# Editing a nanobody against a Heyndrickxia HMA domain

The binder, a nanobody, covered a surface formed by two helices and their adjoining loops on an HMA domain-containing protein from Heyndrickxia. All structures and effects on binding described here were computed, and none was measured in a laboratory.

Target sequence: MENMTVYAKNATDPSQIQLIEHELKKMDGIERVLSDTNDGEIKIEFNPGQLTQREIITKMEELNVHLILEE

Starting binder: DVQLVESGGGLVQPGGSLRLSCAASESIAGIYAMAWYRQGPGEQRELVAVIMRGGSTYYADSVKGRFTISRDNAKNMVYLLMSNLRPEDTAVYYCNRVFASPWGQGTQVTVSS

Here is the predicted structure of the unmutated complex.
Amino acid sequence: MENMTVYAKNATDPSQIQLIEHELKKMDGIERVLSDTNDGEIKIEFNPGQLTQREIITKMEELNVHLILEE
Amino acid sequence: DVQLVESGGGLVQPGGSLRLSCAASESIAGIYAMAWYRQGPGEQRELVAVIMRGGSTYYADSVKGRFTISRDNAKNMVYLLMSNLRPEDTAVYYCNRVFASPWGQGTQVTVSS
Repeated sequence: MENMTVYAKNATDPSQIQLIEHELKKMDGIERVLSDTNDGEIKIEFNPGQLTQREIITKMEELNVHLILEE
Repeated sequence: DVQLVESGGGLVQPGGSLRLSCAASESIAGIYAMAWYRQGPGEQRELVAVIMRGGSTYYADSVKGRFTISRDNAKNMVYLLMSNLRPEDTAVYYCNRVFASPWGQGTQVTVSS
């Protein structure tokens, strides 16, 4: 299992963060998604044998999520 | 940029129905997710409903079972069918690509007796 953390710059309310979680949890290889609605932090635990970090980023880009990487 | 014009709002009694329309200036067929948002008096804008390119939908808990989002890619239209309306649904409703800016003028929905 691997972990990544991203910040969703343009998702500023709980329902927008909930949409991101909902769409990520559909992906095979996602183990856990934990979000903080106060700052848009999203922690993702995934199986690198099933899903790459790049595929996760691509899904979020399809949703038009503007990501800020690195803490 | 795609321009979006919302229409179909109005004054309606509690329990009533309205159908909102969103006309896009360009093709929306390539846009993965289209949405309706709303902003009530003194409130932040909130996501109401989303429809993805494949037809799957997402609804805020406050509107599940009462609102239906749809899209007609051939006509470049997005719709929101609202039923069993309540006073708390009073807001300006906006259509947009999810997480996008800028916003259009919106269409006012007022639910009052």

Numbering runs sequentially along each chain and follows no antibody scheme. Initially, the binder's Phe99, in its CDR3 loop, lay among the target's Ala11, Gln16, Leu19, Ile20, Leu63, Asn64 and Val65. Each variant was made from, and compared with, the best design so far, called the working design.

## V50I, S56A and V98A

Consider V50I, S56A and V98A, which together lowered predicted affinity. The binder's Val50 (CDR2) had rested on the target's Leu19, Ser56 had grazed Lys26, and Val98 (CDR3) had met Leu63. The variant could not be placed reliably, leaving the cause open.

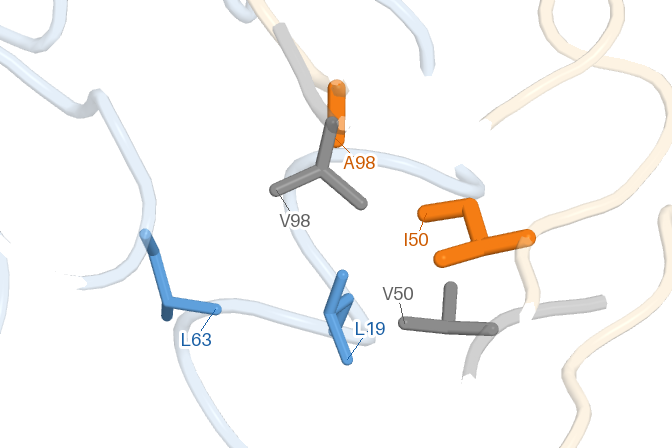
V98A and V50I near the target's Leu19 and Leu63, with old side chains gray, new ones orange and target residues blue. Each close-up shows one of several predicted models, with close polar atoms joined by dashes; the text counts only contacts that most of the models share.

## Y58R and F99W

The binder bearing Y58R and F99W was predicted to stick less well. Its Tyr58 (CDR2) had hydrogen-bonded to the target's Gln18 and lain against Leu19 and His22. Tryptophan may have overfilled the space around position 99, but no dependable pose emerged to show this.

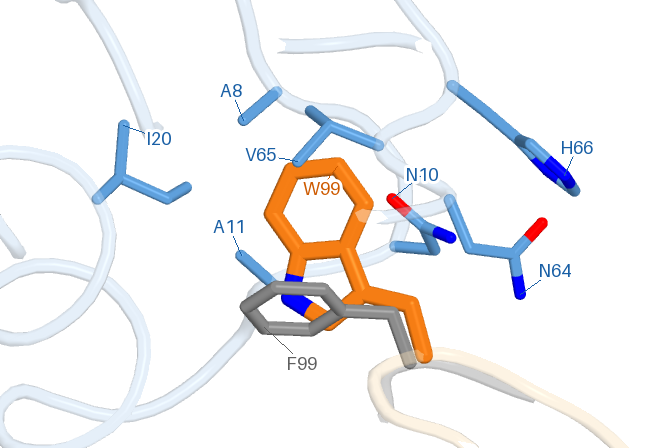
F99W laid onto the earlier design's pose, near the target's Asn10, Ala11, Ile20, Asn64 and Val65.

## A29F, S56G and A100S

A29F, S56G and A100S rendered the binder less sticky in the prediction. Its Ala29 (CDR1) had made no lasting contact, while Ser56 and Ala100 (CDR3) had only brushed the target's Lys26 and Asn64. These slight contacts did not explain the loss, and the new pose was uncertain.

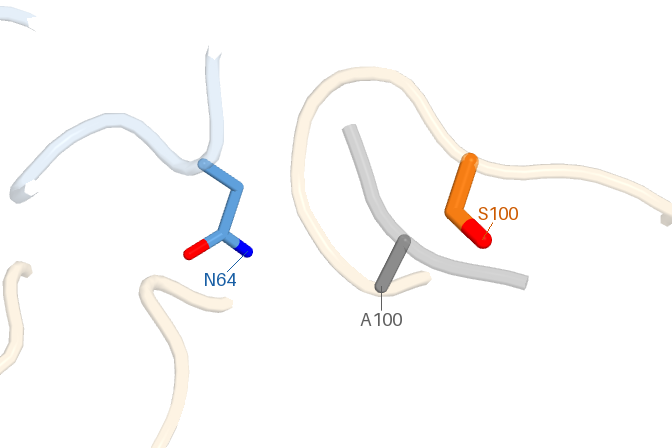
A100S beside the target's Asn64.

## A35V, Y58S and V98A

In the modelled complex, the A35V, Y58S and V98A variant bound more favorably and became the working design. The pose shifted. The binder's Ser58 hydrogen-bonded to the target's His22 and Glu23 and touched Lys26, suggesting that a small hydroxyl suited this polar patch. Val35 (CDR1) just reached Leu19, where alanine had made no steady contact, and Ala98 kept the Leu63 contact and the backbone bond to Asn64.

Elsewhere, the binder's Ala33 met the target's Leu63, while Tyr32 lost its bond to Lys59. No edit could be credited alone, and V98A had already appeared in a losing combination.

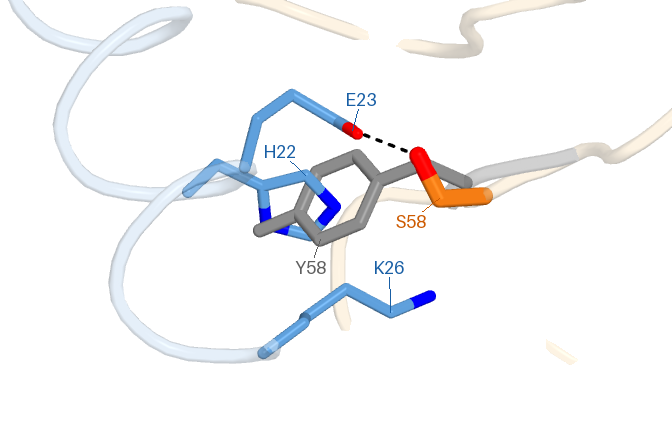
Y58S near the target's His22, Glu23 and Lys26, with the old binder laid onto the new pose.

## V35W, Y59Q and S101G

With V35W, Y59Q and S101G, predicted affinity fell sharply. The binder's Tyr59 (CDR2) had bonded through its backbone to the target's His22, and Ser101 (CDR3) had bonded to Thr12. Glycine lacks serine's hydroxyl, and tryptophan may have crowded the target's Leu19, though the pose was too doubtful to tell.

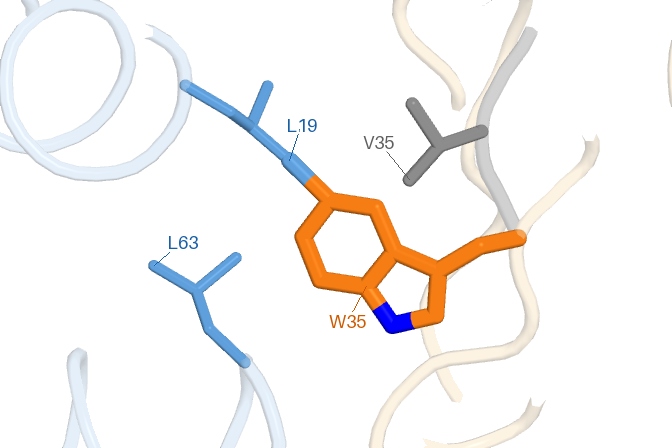
V35W near the target's Leu19 and Leu63.

## A33L, M52R and S101G

The binder carrying A33L, M52R and S101G was expected to stick far worse. Its Ala33 (CDR1) and Met52 (CDR2) had both leaned on the target's Leu63. Extra bulk and charge plausibly suited that hydrophobic spot poorly, but Ser101 was also replaced, and no trustworthy pose resulted.

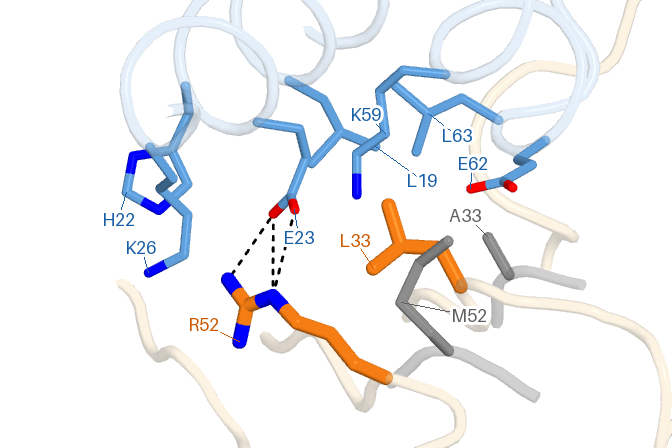
M52R and A33L near the target's Leu19, Glu23, Glu62 and Leu63.

## Y32R, Y59S and R97H

Y32R, Y59S and R97H made the modelled binder less sticky. Its Arg32 (CDR1) kept tyrosine's contact with the target's Glu62 and added a bond to the Glu61 backbone, while Ser59 preserved the backbone bond to His22. His97 (CDR3), however, lost arginine's light touch on Asn64. The binder's Phe99 and Ser101 also lost bonds to Asn64 and Thr12, so a loosened CDR3 may have outweighed the gain.

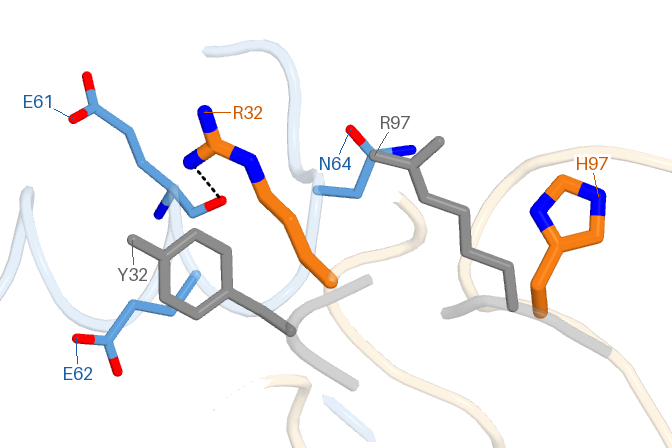
Y32R and R97H with the target's Glu61, Glu62 and Asn64.

## M52S, F99L and S101F

The M52S, F99L and S101F variant bound less favorably in the computed complex. The binder's Ser52 gave up methionine's packing on the target's Leu63 and only skimmed Glu62. Leu99 kept most of phenylalanine's neighbors, but its backbone bonded to Gln16 instead of Asn64. Phe101 traded the Thr12 bond for packing on Asp13 and Gln16, polar partners that may have offered a ring little.

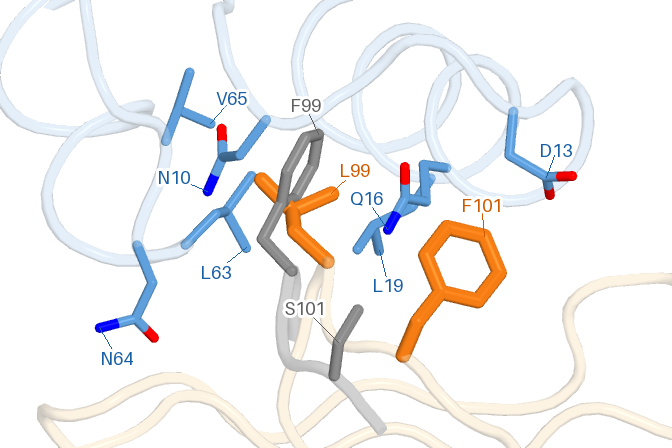
F99L and S101F near the target's Asp13, Gln16, Leu19 and Asn64.

## V35Y and Y59L

Consider next V35Y and Y59L, which greatly lowered predicted affinity. No reliable pose remained for judging the binder's former contacts with the target's Leu19 and His22. As with tryptophan, a large ring at position 35 may not have fitted, although both variants also replaced Tyr59.

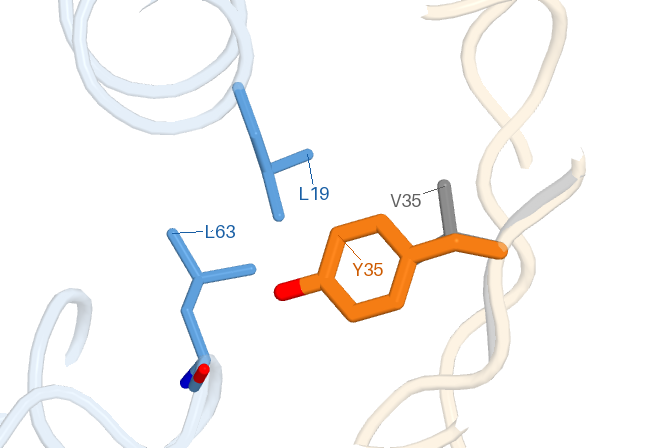
V35Y laid onto the earlier design's pose, near the target's Leu19 and Leu63.

## Y59F and R97T

The binder bearing Y59F and R97T was predicted to hold the target less well. Its Phe59 only grazed the target's His22, without the backbone bond, and Thr97 no longer reached Asn64. The binder's Ala98 also lost its bond to Asn64, and Phe99 left Leu19, suggesting that small edits had unsettled their neighbors.

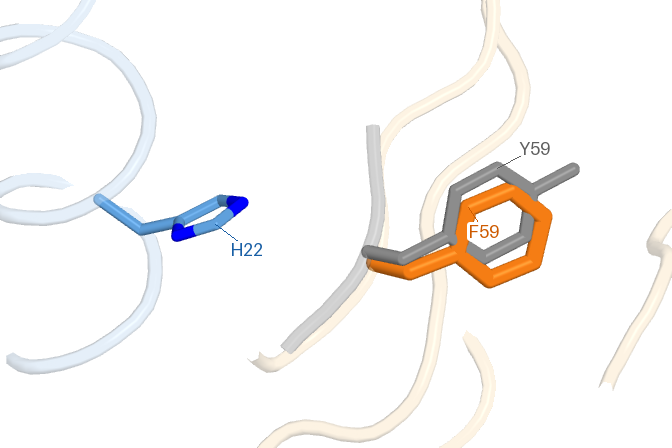
Y59F beside the target's His22.

## A33I and S58T

A33I and S58T left the binder far less sticky by prediction. Both introduced branching near the backbone, at Ala33 against the target's Leu63 and at Ser58 against His22 and Glu23. Threonine retained a hydroxyl, so crowding at either site was a possible cause, but the pose was unresolved.

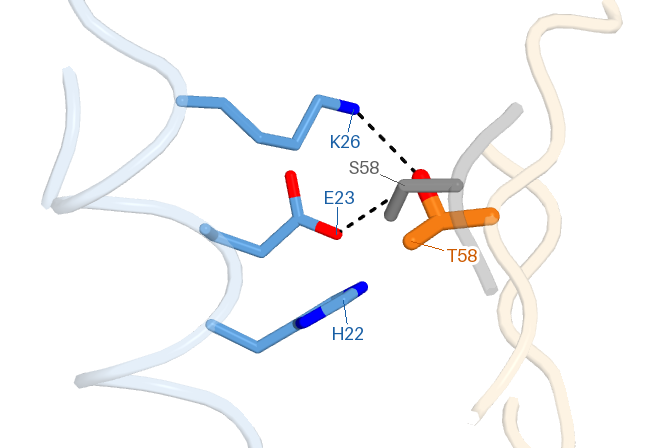
S58T near the target's His22, Glu23 and Lys26.

## F99V and A100Y

In the modelled complex, the F99V and A100Y variant bound far more favorably and became the working design. The binder's Val99 lost phenylalanine's contact with the target's Leu19 but still packed against Asn10, Ala11, Gln16, Ile20 and Val65. Its backbone kept the Asn64 bond and added bonds to Asn10 and the Leu63 backbone. Tyr100 bonded through its backbone to Gln16, which alanine had only brushed.

The compact valine may have let the loop settle closer, though neither edit was tested alone. Meanwhile the binder's Val35 packed on the target's Leu19 and framework Arg45 formed a salt bridge with Asp13, while the Met52 contact with Leu63 and the Ser101 bond to Thr12 disappeared.

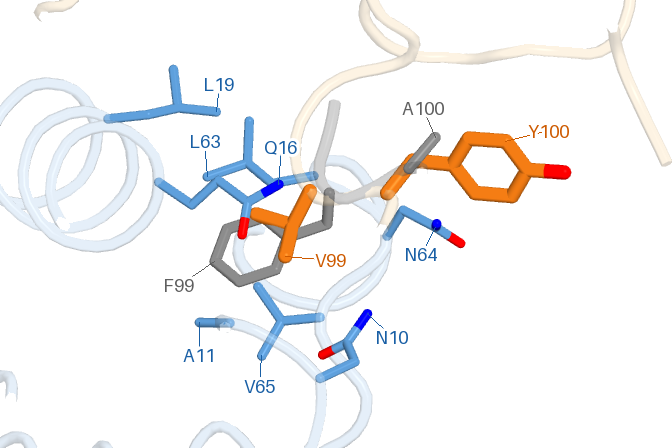
F99V and A100Y among the target's Asn10, Ala11, Gln16, Leu63, Asn64 and Val65.

## S58Q and A98V

With S58Q and A98V, computed affinity dropped steeply, and the binder could not be positioned with confidence. Its Ser58 had bonded to the target's Glu23, and Ala98 had rested on Leu63. Both replacements were larger. Valine had been tolerated at position 98 in the starting pose, so any crowding there would have depended on the intervening changes.

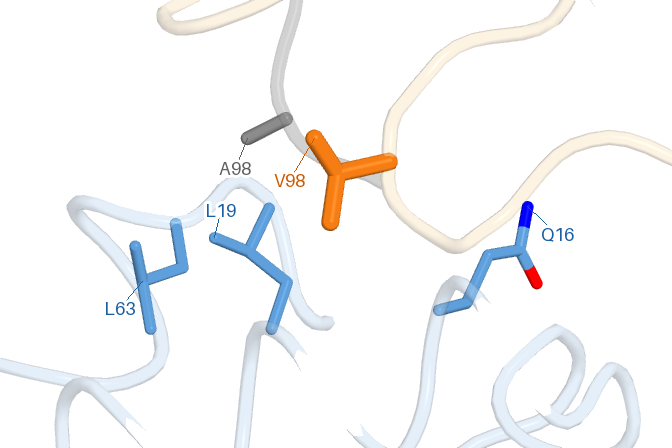
A98V near the target's Gln16, Leu19 and Leu63.

## R97I and Y100V

The binder with R97I and Y100V was expected to stick worse. Its Ile97 grazed the target's Asn64 much as arginine had. Val100 packed on Asn64 but lacked tyrosine's backbone bond to Gln16, and Val99 lost its bond to Asn64. Two branched residues may have distorted the loop's backbone.

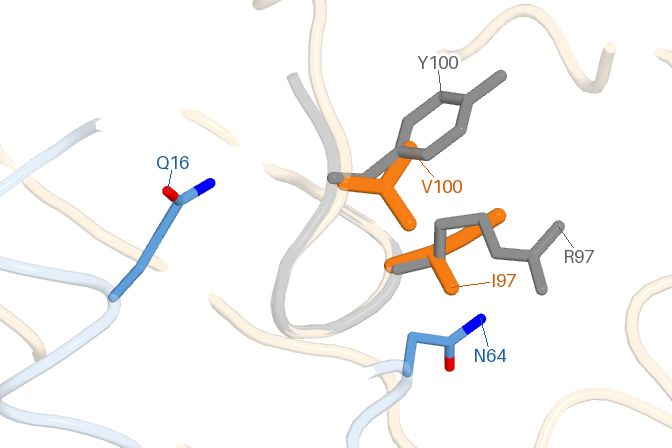
Y100V and R97I with the target's Gln16 and Asn64.

## R97K and Y100F

R97K and Y100F rendered the binder stickier in the prediction, and both entered the working design. Its Lys97 retained the positive charge and the faint contact with the target's Asn64, while Phe100 retained the backbone bond to Gln16. The unchanged contacts did not explain the gain.

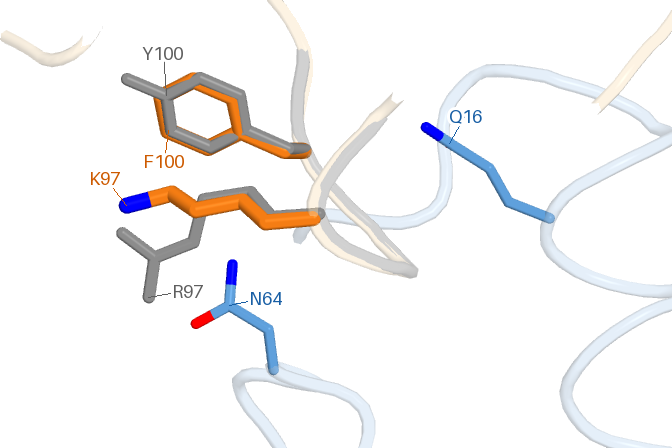
Y100F and R97K with the target's Gln16 and Asn64.

## Y32R and F100A

In the computed complex, the Y32R and F100A variant bound about as favorably as the working design, which was kept. The binder's Arg32 again bonded to the target's Glu61 backbone and touched Glu62. Ala100 preserved the backbone bond to Gln16, so that bond needed no ring, although the two edits could have offset each other.

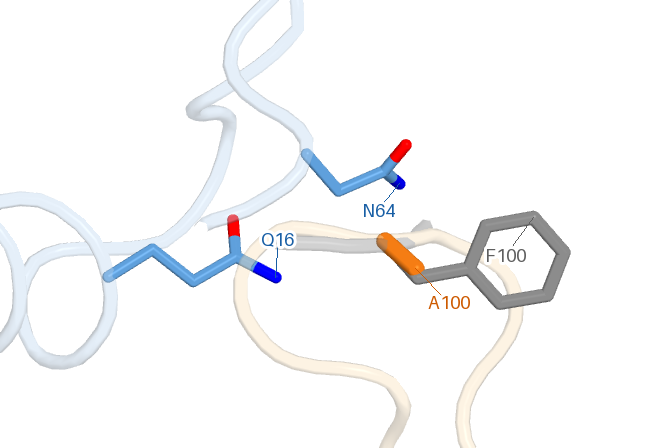
F100A near the target's Gln16 and Asn64.

## What this target wants from a binder

The best design carried A35V, Y58S, R97K, V98A, F99V and A100F. It was predicted to bind far better than the start, with a confidently modelled interface.

Final binder: DVQLVESGGGLVQPGGSLRLSCAASESIAGIYAMVWYRQGPGEQRELVAVIMRGGSTSYADSVKGRFTISRDNAKNMVYLLMSNLRPEDTAVYYCNKAVFSPWGQGTQVTVSS

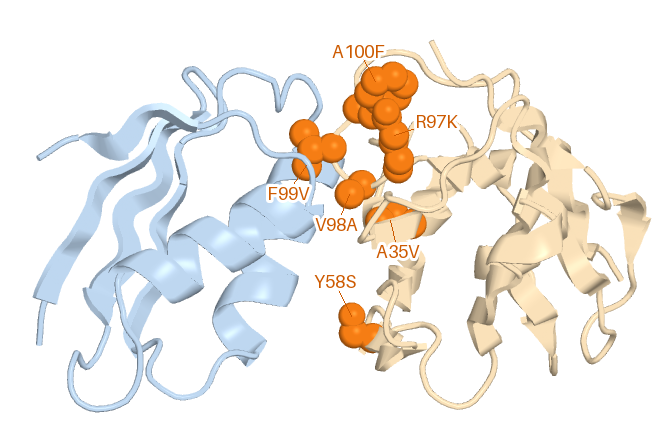
The whole final complex, with the target pale blue, the binder pale orange and side chains that differ from the start as orange spheres.

The predictions favored compact, nonpolar binder residues over the target's hydrophobic center: Val99 against Ala11, Ile20 and Val65, Ala33 and Ala98 against Leu63, and Val35 and Val50 against Leu19. Backbone bonds from binder positions 99 and 100 to the target's Asn10, Gln16, Leu63 and Asn64 anchored CDR3. Around this center, they favored the binder's small, polar Ser58 facing Glu23 and its positive Arg45 facing Asp13, with framework Tyr37, Leu47 and Trp103 covering the target's stretch from Asp13 to His22.

Binder position 97 did best with lysine or arginine, and position 100 with phenylalanine, though alanine appeared tolerable. The predictions discouraged large rings at 35, extra bulk at 33, enlarging Ser58 or Ala98, and replacing Tyr59. Because every variant combined edits, these preferences remain inferences.